# Shaping a minibinder for a bacterial four-helix bundle

The target is a four-helix bundle protein from bacteria: MNYEELNVFKESHKFVLEIYKITETFPNEEKFRLVDQLIRASYSIPSNIAEGNSRNTTKDYINYLYNARGSANEIKYFLLLSKDLGYISMERYLELKTKIEDIIKMLNGLINSLKRKI

The starting design is a 70-residue minibinder with three helices: EVELSSEELLEFMEEFRREIAEEVGGLSPEELREFVDSEEFDRRFNRAFARFKRRLRREREEEEEEGEEQ

Backbone model:
Amino acid sequence: MNYEELNVFKESHKFVLEIYKITETFPNEEKFRLVDQLIRASYSIPSNIAEGNSRNTTKDYINYLYNARGSANEIKYFLLLSKDLGYISMERYLELKTKIEDIIKMLNGLINSLKRKI
Amino acid sequence: EVELSSEELLEFMEEFRREIAEEVGGLSPEELREFVDSEEFDRRFNRAFARFKRRLRREREEEEEEGEEQ
Repeated sequence: MNYEELNVFKESHKFVLEIYKITETFPNEEKFRLVDQLIRASYSIPSNIAEGNSRNTTKDYINYLYNARGSANEIKYFLLLSKDLGYISMERYLELKTKIEDIIKMLNGLINSLKRKI
Repeated sequence: EVELSSEELLEFMEEFRREIAEEVGGLSPEELREFVDSEEFDRRFNRAFARFKRRLRREREEEEEEGEEQ
């Protein structure tokens, strides 16, 4: 795992920690609904980066990174929903949205770099 | 340099999570944000990762030695 790969992995892990923390305050009714969806989507990002990095072909690696990006986009919707339902503030929503958008940019950069190798 | 499998990388993630669990568990959401954005977090993450890779390299060398002693 090179420096760019480690950096996107590290930032995605930081994001997972934040999601675990903020969802502690969500209503219990959401535990197996919105909370579960947020946690699963957030964990999927570093999980797909790790799995992709261990693949034998660059094409397979790119496909795993597409999956990570898809999960990041799902999180954008779940964060908006969390804000609209009143579970997180507008300010907190904007902070988390910016972080996930930065992760998407990092994923896109890595994907584009890998595409130049095939 | 040591390449990690998916399982080894996830093992590192759990290990690091446990290492910082007491500190993270006591933080408010705002305090956690400040912690993960801090240079201290980055230094601890990088140090833990380097330590994990050194341990993994040593374990792989020991496995090779055991295989040769037959």

The site is almost entirely helical. One stretch of the target presents hydrophobic L6, F9, L17 and I22 among K10, H13, K14, E18 and K21. It is flanked by target Y43, A50 and E51 on one side and R92, E95 and K99 on the other.

Every structure and binding effect here comes from a prediction model's assessment of the interface, with nothing measured. Each variant is built on, and compared with, the best design so far, called the incumbent. That is initially the starting design, which the model cannot place on the target with confidence.

## The first two helices

V36F, in the binder's second helix, ranks worse. Phenylalanine offers more hydrophobic surface than valine but needs more room. Neither version docks reliably, so contacts cannot tell us whether bulk is the problem.

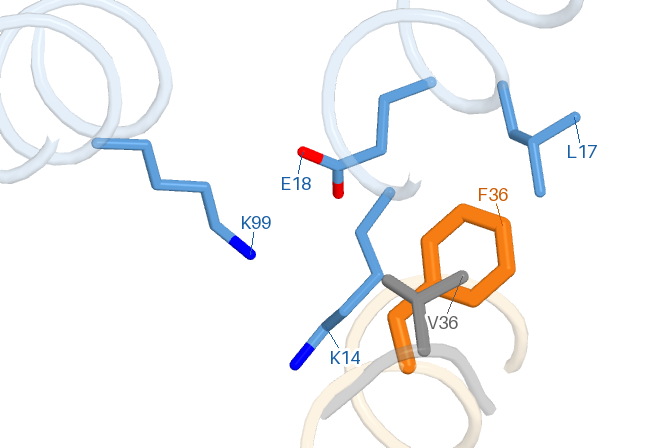
V36F with target K14, L17, E18 and K99, showing the old side chain in gray, the new one in orange and target residues in blue. Only one of the repeated predictions is pictured each time, with dashes for its possible hydrogen bonds; the discussion ignores those that don't recur across predictions.

L10R+L32I+V36A is predicted to bind worse. It puts a charge in the first helix while reshaping one hydrophobic side chain and shortening another in the second. Lost nonpolar surface may matter, but the placement stays uncertain and no single change can be blamed.

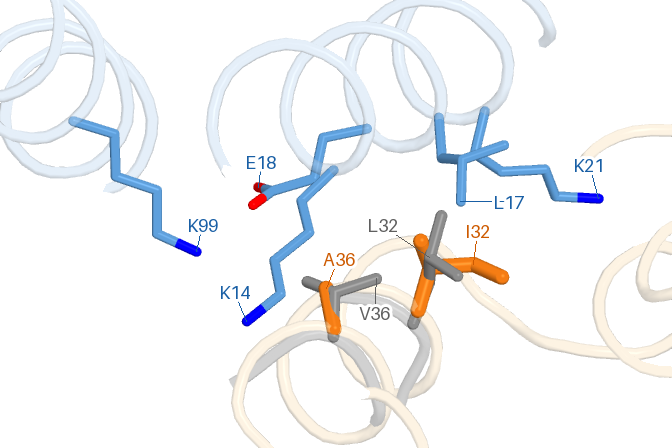
V36A and L32I beside target K14, L17, E18, K21 and K99.

With L9F+P29E+R33Q, the design ranks worse. The first helix gains an aromatic ring, and the second loses a proline and becomes more negative. There is again no dependable complex to explain the result.

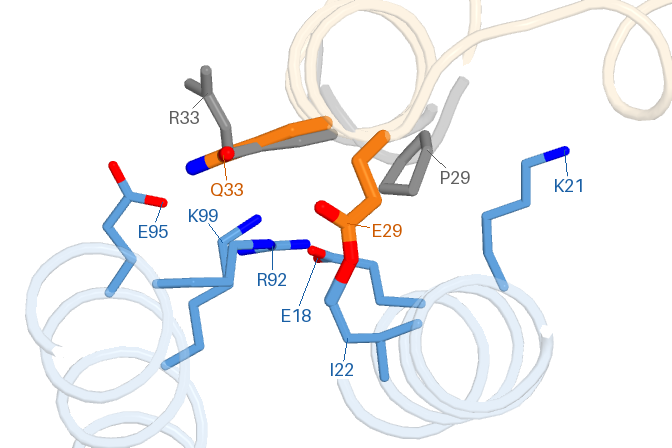
R33Q and P29E with target E18, K21, I22, R92, E95 and K99.

D37E leaves the ranking about where it was. The acidic side chain in the second helix grows by one carbon, the docking remains unresolved, and the starting design stays.

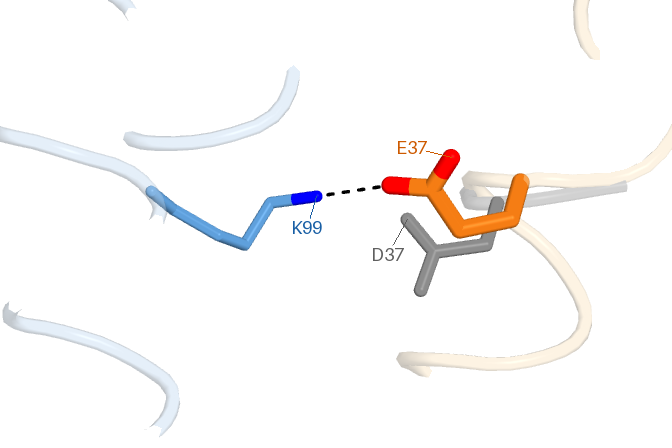
D37E next to target K99.

## Around the central histidine and its flanks

F41Y, in the third helix, ranks about level with the incumbent. The model does now settle on a placement, with the tyrosine hydrogen bonding to target H13 and lying against target K14 and L17. Plausible contacts alone do not make a better design, however, and the change is not kept.

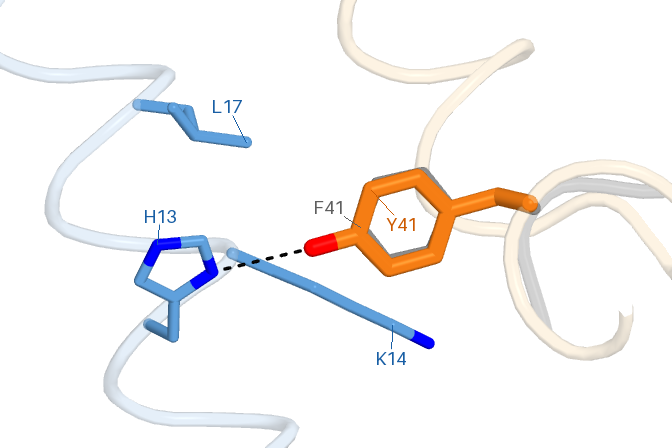
F41Y among target H13, K14 and L17.

S6A, in the first helix, makes no real difference to predicted binding. Removing the hydroxyl yields a defined complex in which alanine rests against target E51, but the incumbent keeps its serine.

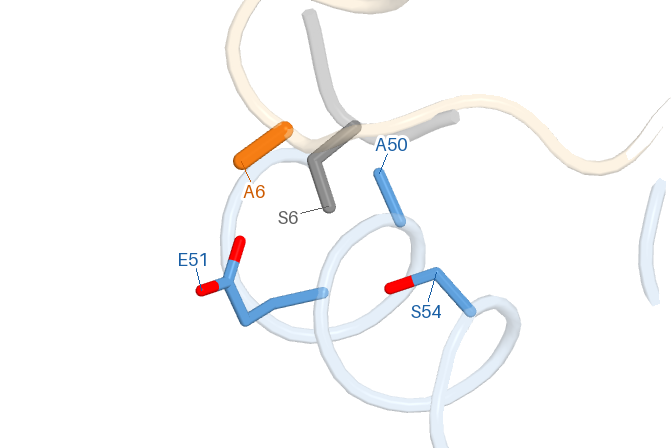
S6A alongside target A50, E51 and S54.

L27N+R33L+D42Q is expected to be a weaker binder. It makes the loop after the first helix more polar and removes a charge from each of the other helices. Without a trustworthy placement before or after, the cause stays open.

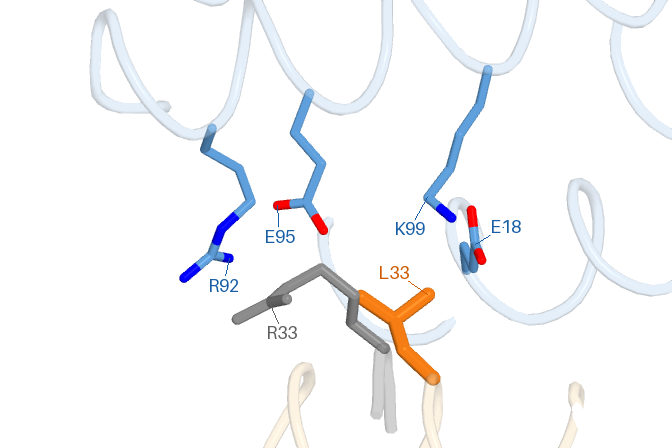
R33L with target E18, R92, E95 and K99.

In the third helix, F45D ranks worse. Exchanging a large ring for a short acid may give up useful packing, although no reliable contacts exist to confirm this.

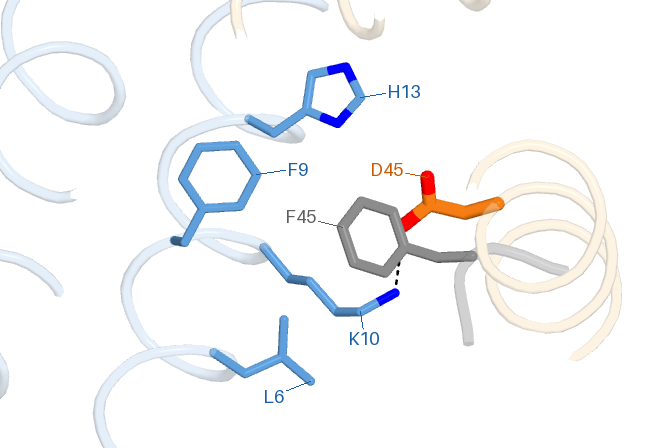
F45D near target L6, F9, K10 and H13.

At the same position, F45Y ranks better and becomes the incumbent. The previously unsettled binder takes a definite position, with Y45 packed against target K10 and H13 and hydrogen bonded to that histidine. Taken with the aspartate result, this suggests that polarity helps here when it comes on a ring that supplies reach and packing.

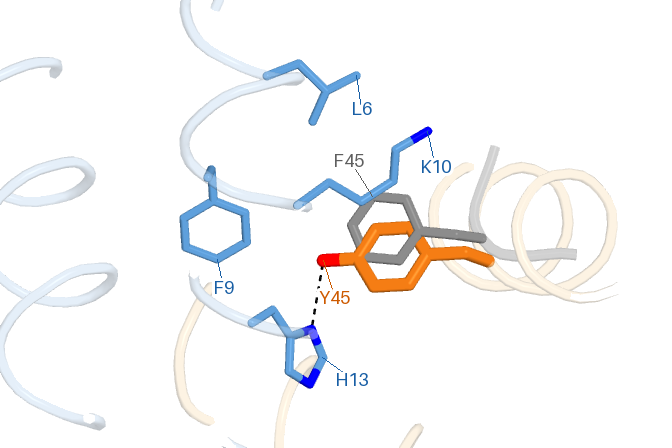
F45Y near target L6, F9, K10 and H13.

## The loop and its neighbors at target K21

L27D is predicted to bind worse than the Y45 incumbent. Either residue makes a backbone hydrogen bond with target K21, and the variant adds one from binder G25. An acid near a lysine looks attractive, and these contacts do not explain the loss. Perhaps leucine helps the binder hold its own shape.

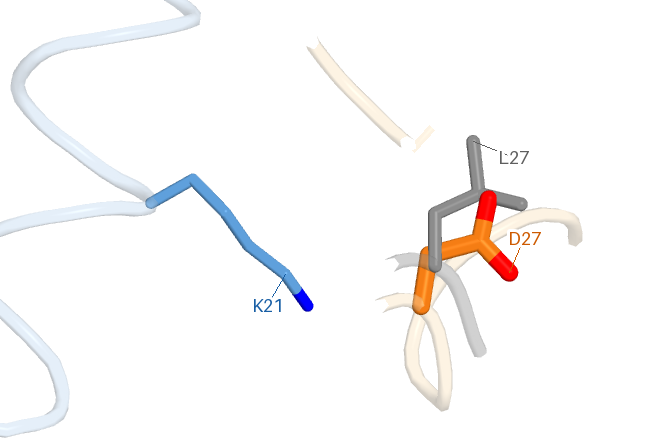
L27D beside target K21.

E14Y+L27D+F49L ranks far worse. In the incumbent, E14 in the first helix hydrogen bonds to target Y43, and F49 in the third covers target L6. With both altered along with the loop, the model no longer finds a convincing complex. The drop exceeds that for L27D alone, implicating one or both added changes.

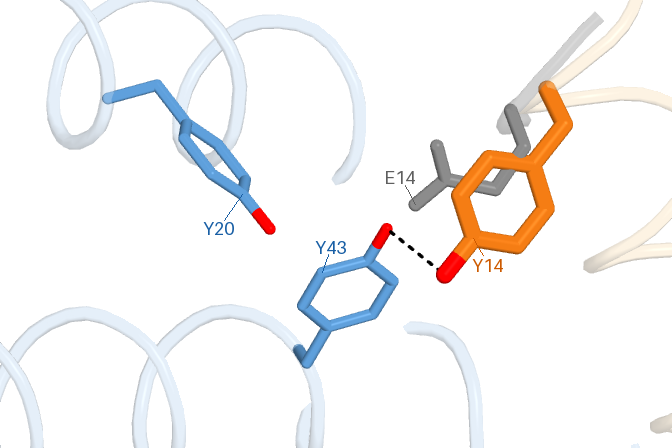
E14Y with target Y20 and Y43.

L32E gives a design expected to be a weaker binder. This second-helix leucine lies against target K21, and with glutamate the docking becomes uncertain. Lysine has a long hydrocarbon stem beneath its charge, so a nonpolar partner may suit it better here than an acid does.

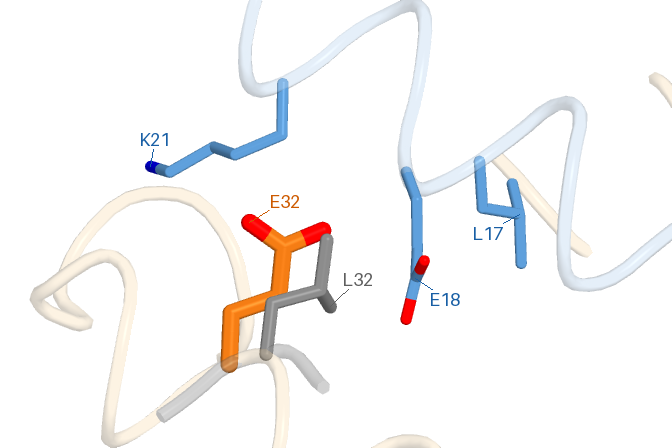
L32E among target L17, E18 and K21.

## The two edges of the site

S6N+P29Y+V36Y ranks worse. Asparagine keeps serine's hydrogen bond to target E51 but loses the packing against target A50. At the start of the second helix, Y29 retains proline's contact with target I22, trades target K21 for R92 and hydrogen bonds to target E18. Y36 shifts its packing from target K14 and E18 to L17 and E18.

Elsewhere, binder V24 loses its backbone hydrogen bond with target K21, and binder R33 no longer sits close to the like charge of target R92. The two bulky rings may displace the second helix, though their effects are not separated from that of S6N.

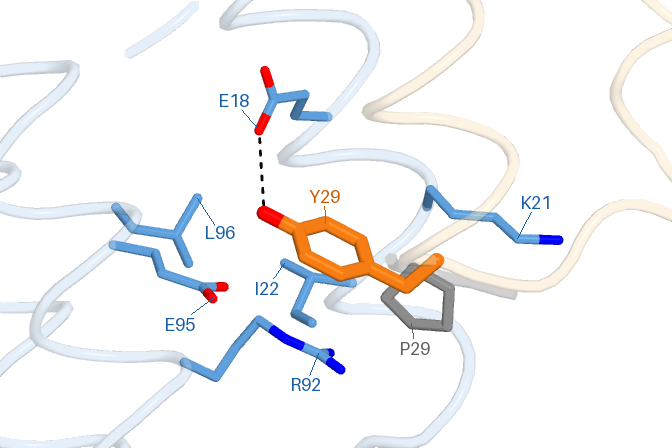
P29Y with target E18, K21, I22, R92, E95 and L96.

S6A+R17T+R33Q ranks far better, and all three changes join Y45 in the incumbent. A6 gives up the hydrogen bond to target E51 but still fits against target A50 and E51. In the first helix, R17 had leaned on target L17 and Y20, whereas the shorter threonine hydrogen bonds to target H13. R33 had formed a salt bridge with target E95 while sitting close to positively charged target R92. Neutral glutamine loses that bridge, hydrogen bonds to R92 and stays against target K99.

Other binder residues adjust too: L10 exchanges target Y43 for A50, L9 leaves target F9, and G25 gains a backbone hydrogen bond with target K21. Relief of repulsion and an extra partner for the histidine are plausible reasons for the gain, but the credit belongs to the set. On the starting design, S6A alone was neutral and R33Q was part of a losing combination.

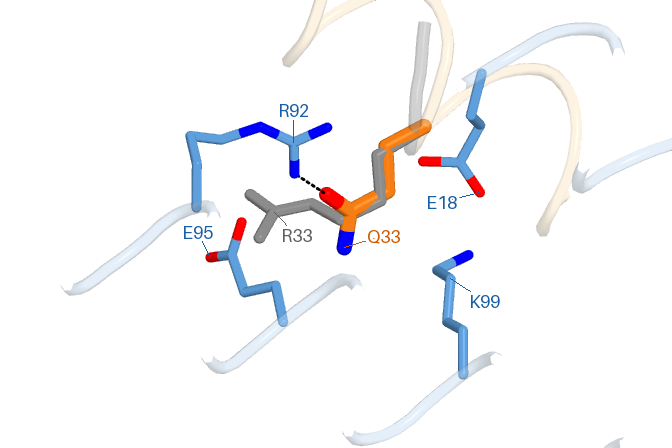
R33Q with target E18, R92, E95 and K99.

## The chain ends and the second helix's contact face

E63N ranks about the same and is not kept. Neither residue, late in the third helix, makes a lasting contact with the target. The hydrogen bond from binder E14 to target Y43 disappears in this variant, which suggests that it is not essential.

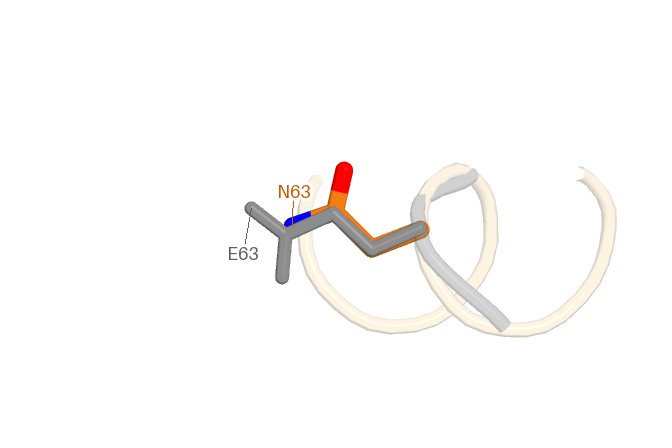
E63N, with no target residue near enough to draw.

V24L+L32V+D37N is predicted to bind worse. Position 24, late in the first helix, keeps its backbone hydrogen bond with target K21. L32 had spanned target L17, E18 and K21, while the shorter valine reaches only K21. The salt bridge from D37 to target K99 becomes a hydrogen bond from asparagine. Binder G25 also loses its bond with target K21, while binder L9 regains target F9. Thinner packing and the missing charge pair could each contribute.

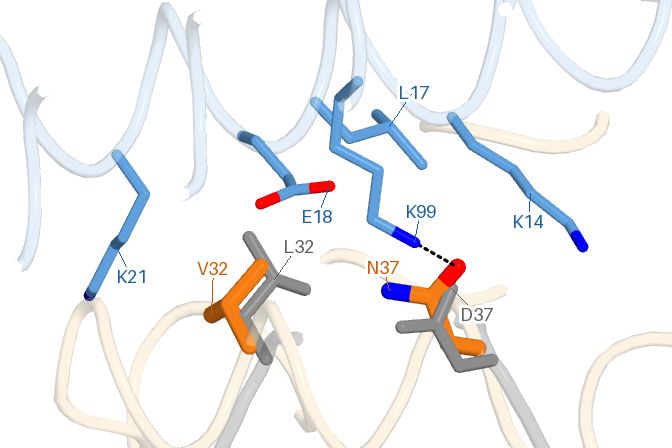
L32V and D37N with target K14, L17, E18, K21 and K99.

E1D leaves predicted binding essentially unchanged. Both acids sit at the binder's tip without steadily engaging the target, and the incumbent stands.

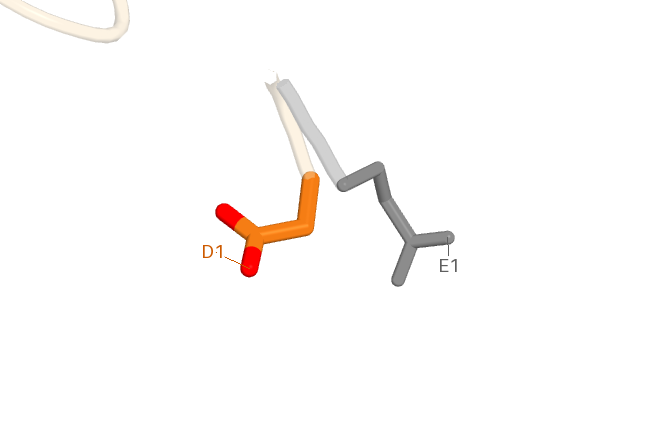
E1D, with no target residue within drawing range.

## What this target wants

The best design carries S6A+R17T+R33Q+F45Y, ranks far better than the start and has a confidently modelled interface: EVELSAEELLEFMEEFTREIAEEVGGLSPEELQEFVDSEEFDRRYNRAFARFKRRLRREREEEEEEGEEQ

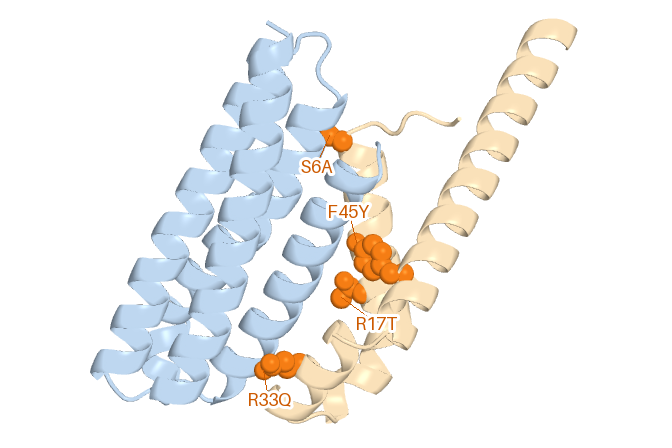
The whole final complex, with the target in pale blue, the binder in pale orange and side chains that differ from the start as orange spheres.

The predictions favor surrounding target H13 with packing and neutral hydrogen bond partners. Binder Y45 and T17 bond to it while M13 and F16 press against it. Tyrosine at 45 has the clearest support, as the only change to improve the ranking on its own. Placement seems to matter, since tyrosine at 41 reaches the same histidine without a gain.

Along target K14, L17, E18, K21 and I22, the favored design uses nonpolar side chains: P29, L32, V36 and F41. Its acids pair with lysine tips, D37 with target K99 and D42 with target K10 and K14, while V24, G25 and L27 hold target K21 through backbone hydrogen bonds. At the edges, the predictions favor a combination with small A6 against target A50 and E51 and neutral Q33 beside target R92. Binder L9 and L10 add hydrophobic cover at target A50, as F49 does at target L6.

The predictions argue against acids at binder positions 27, 32 and 45, even with lysines nearby, and against phenylalanine at 36. Tyrosines at 29 and 36, a shorter residue at 32 and an uncharged one at 37 also deserve caution, though they appear only in combinations.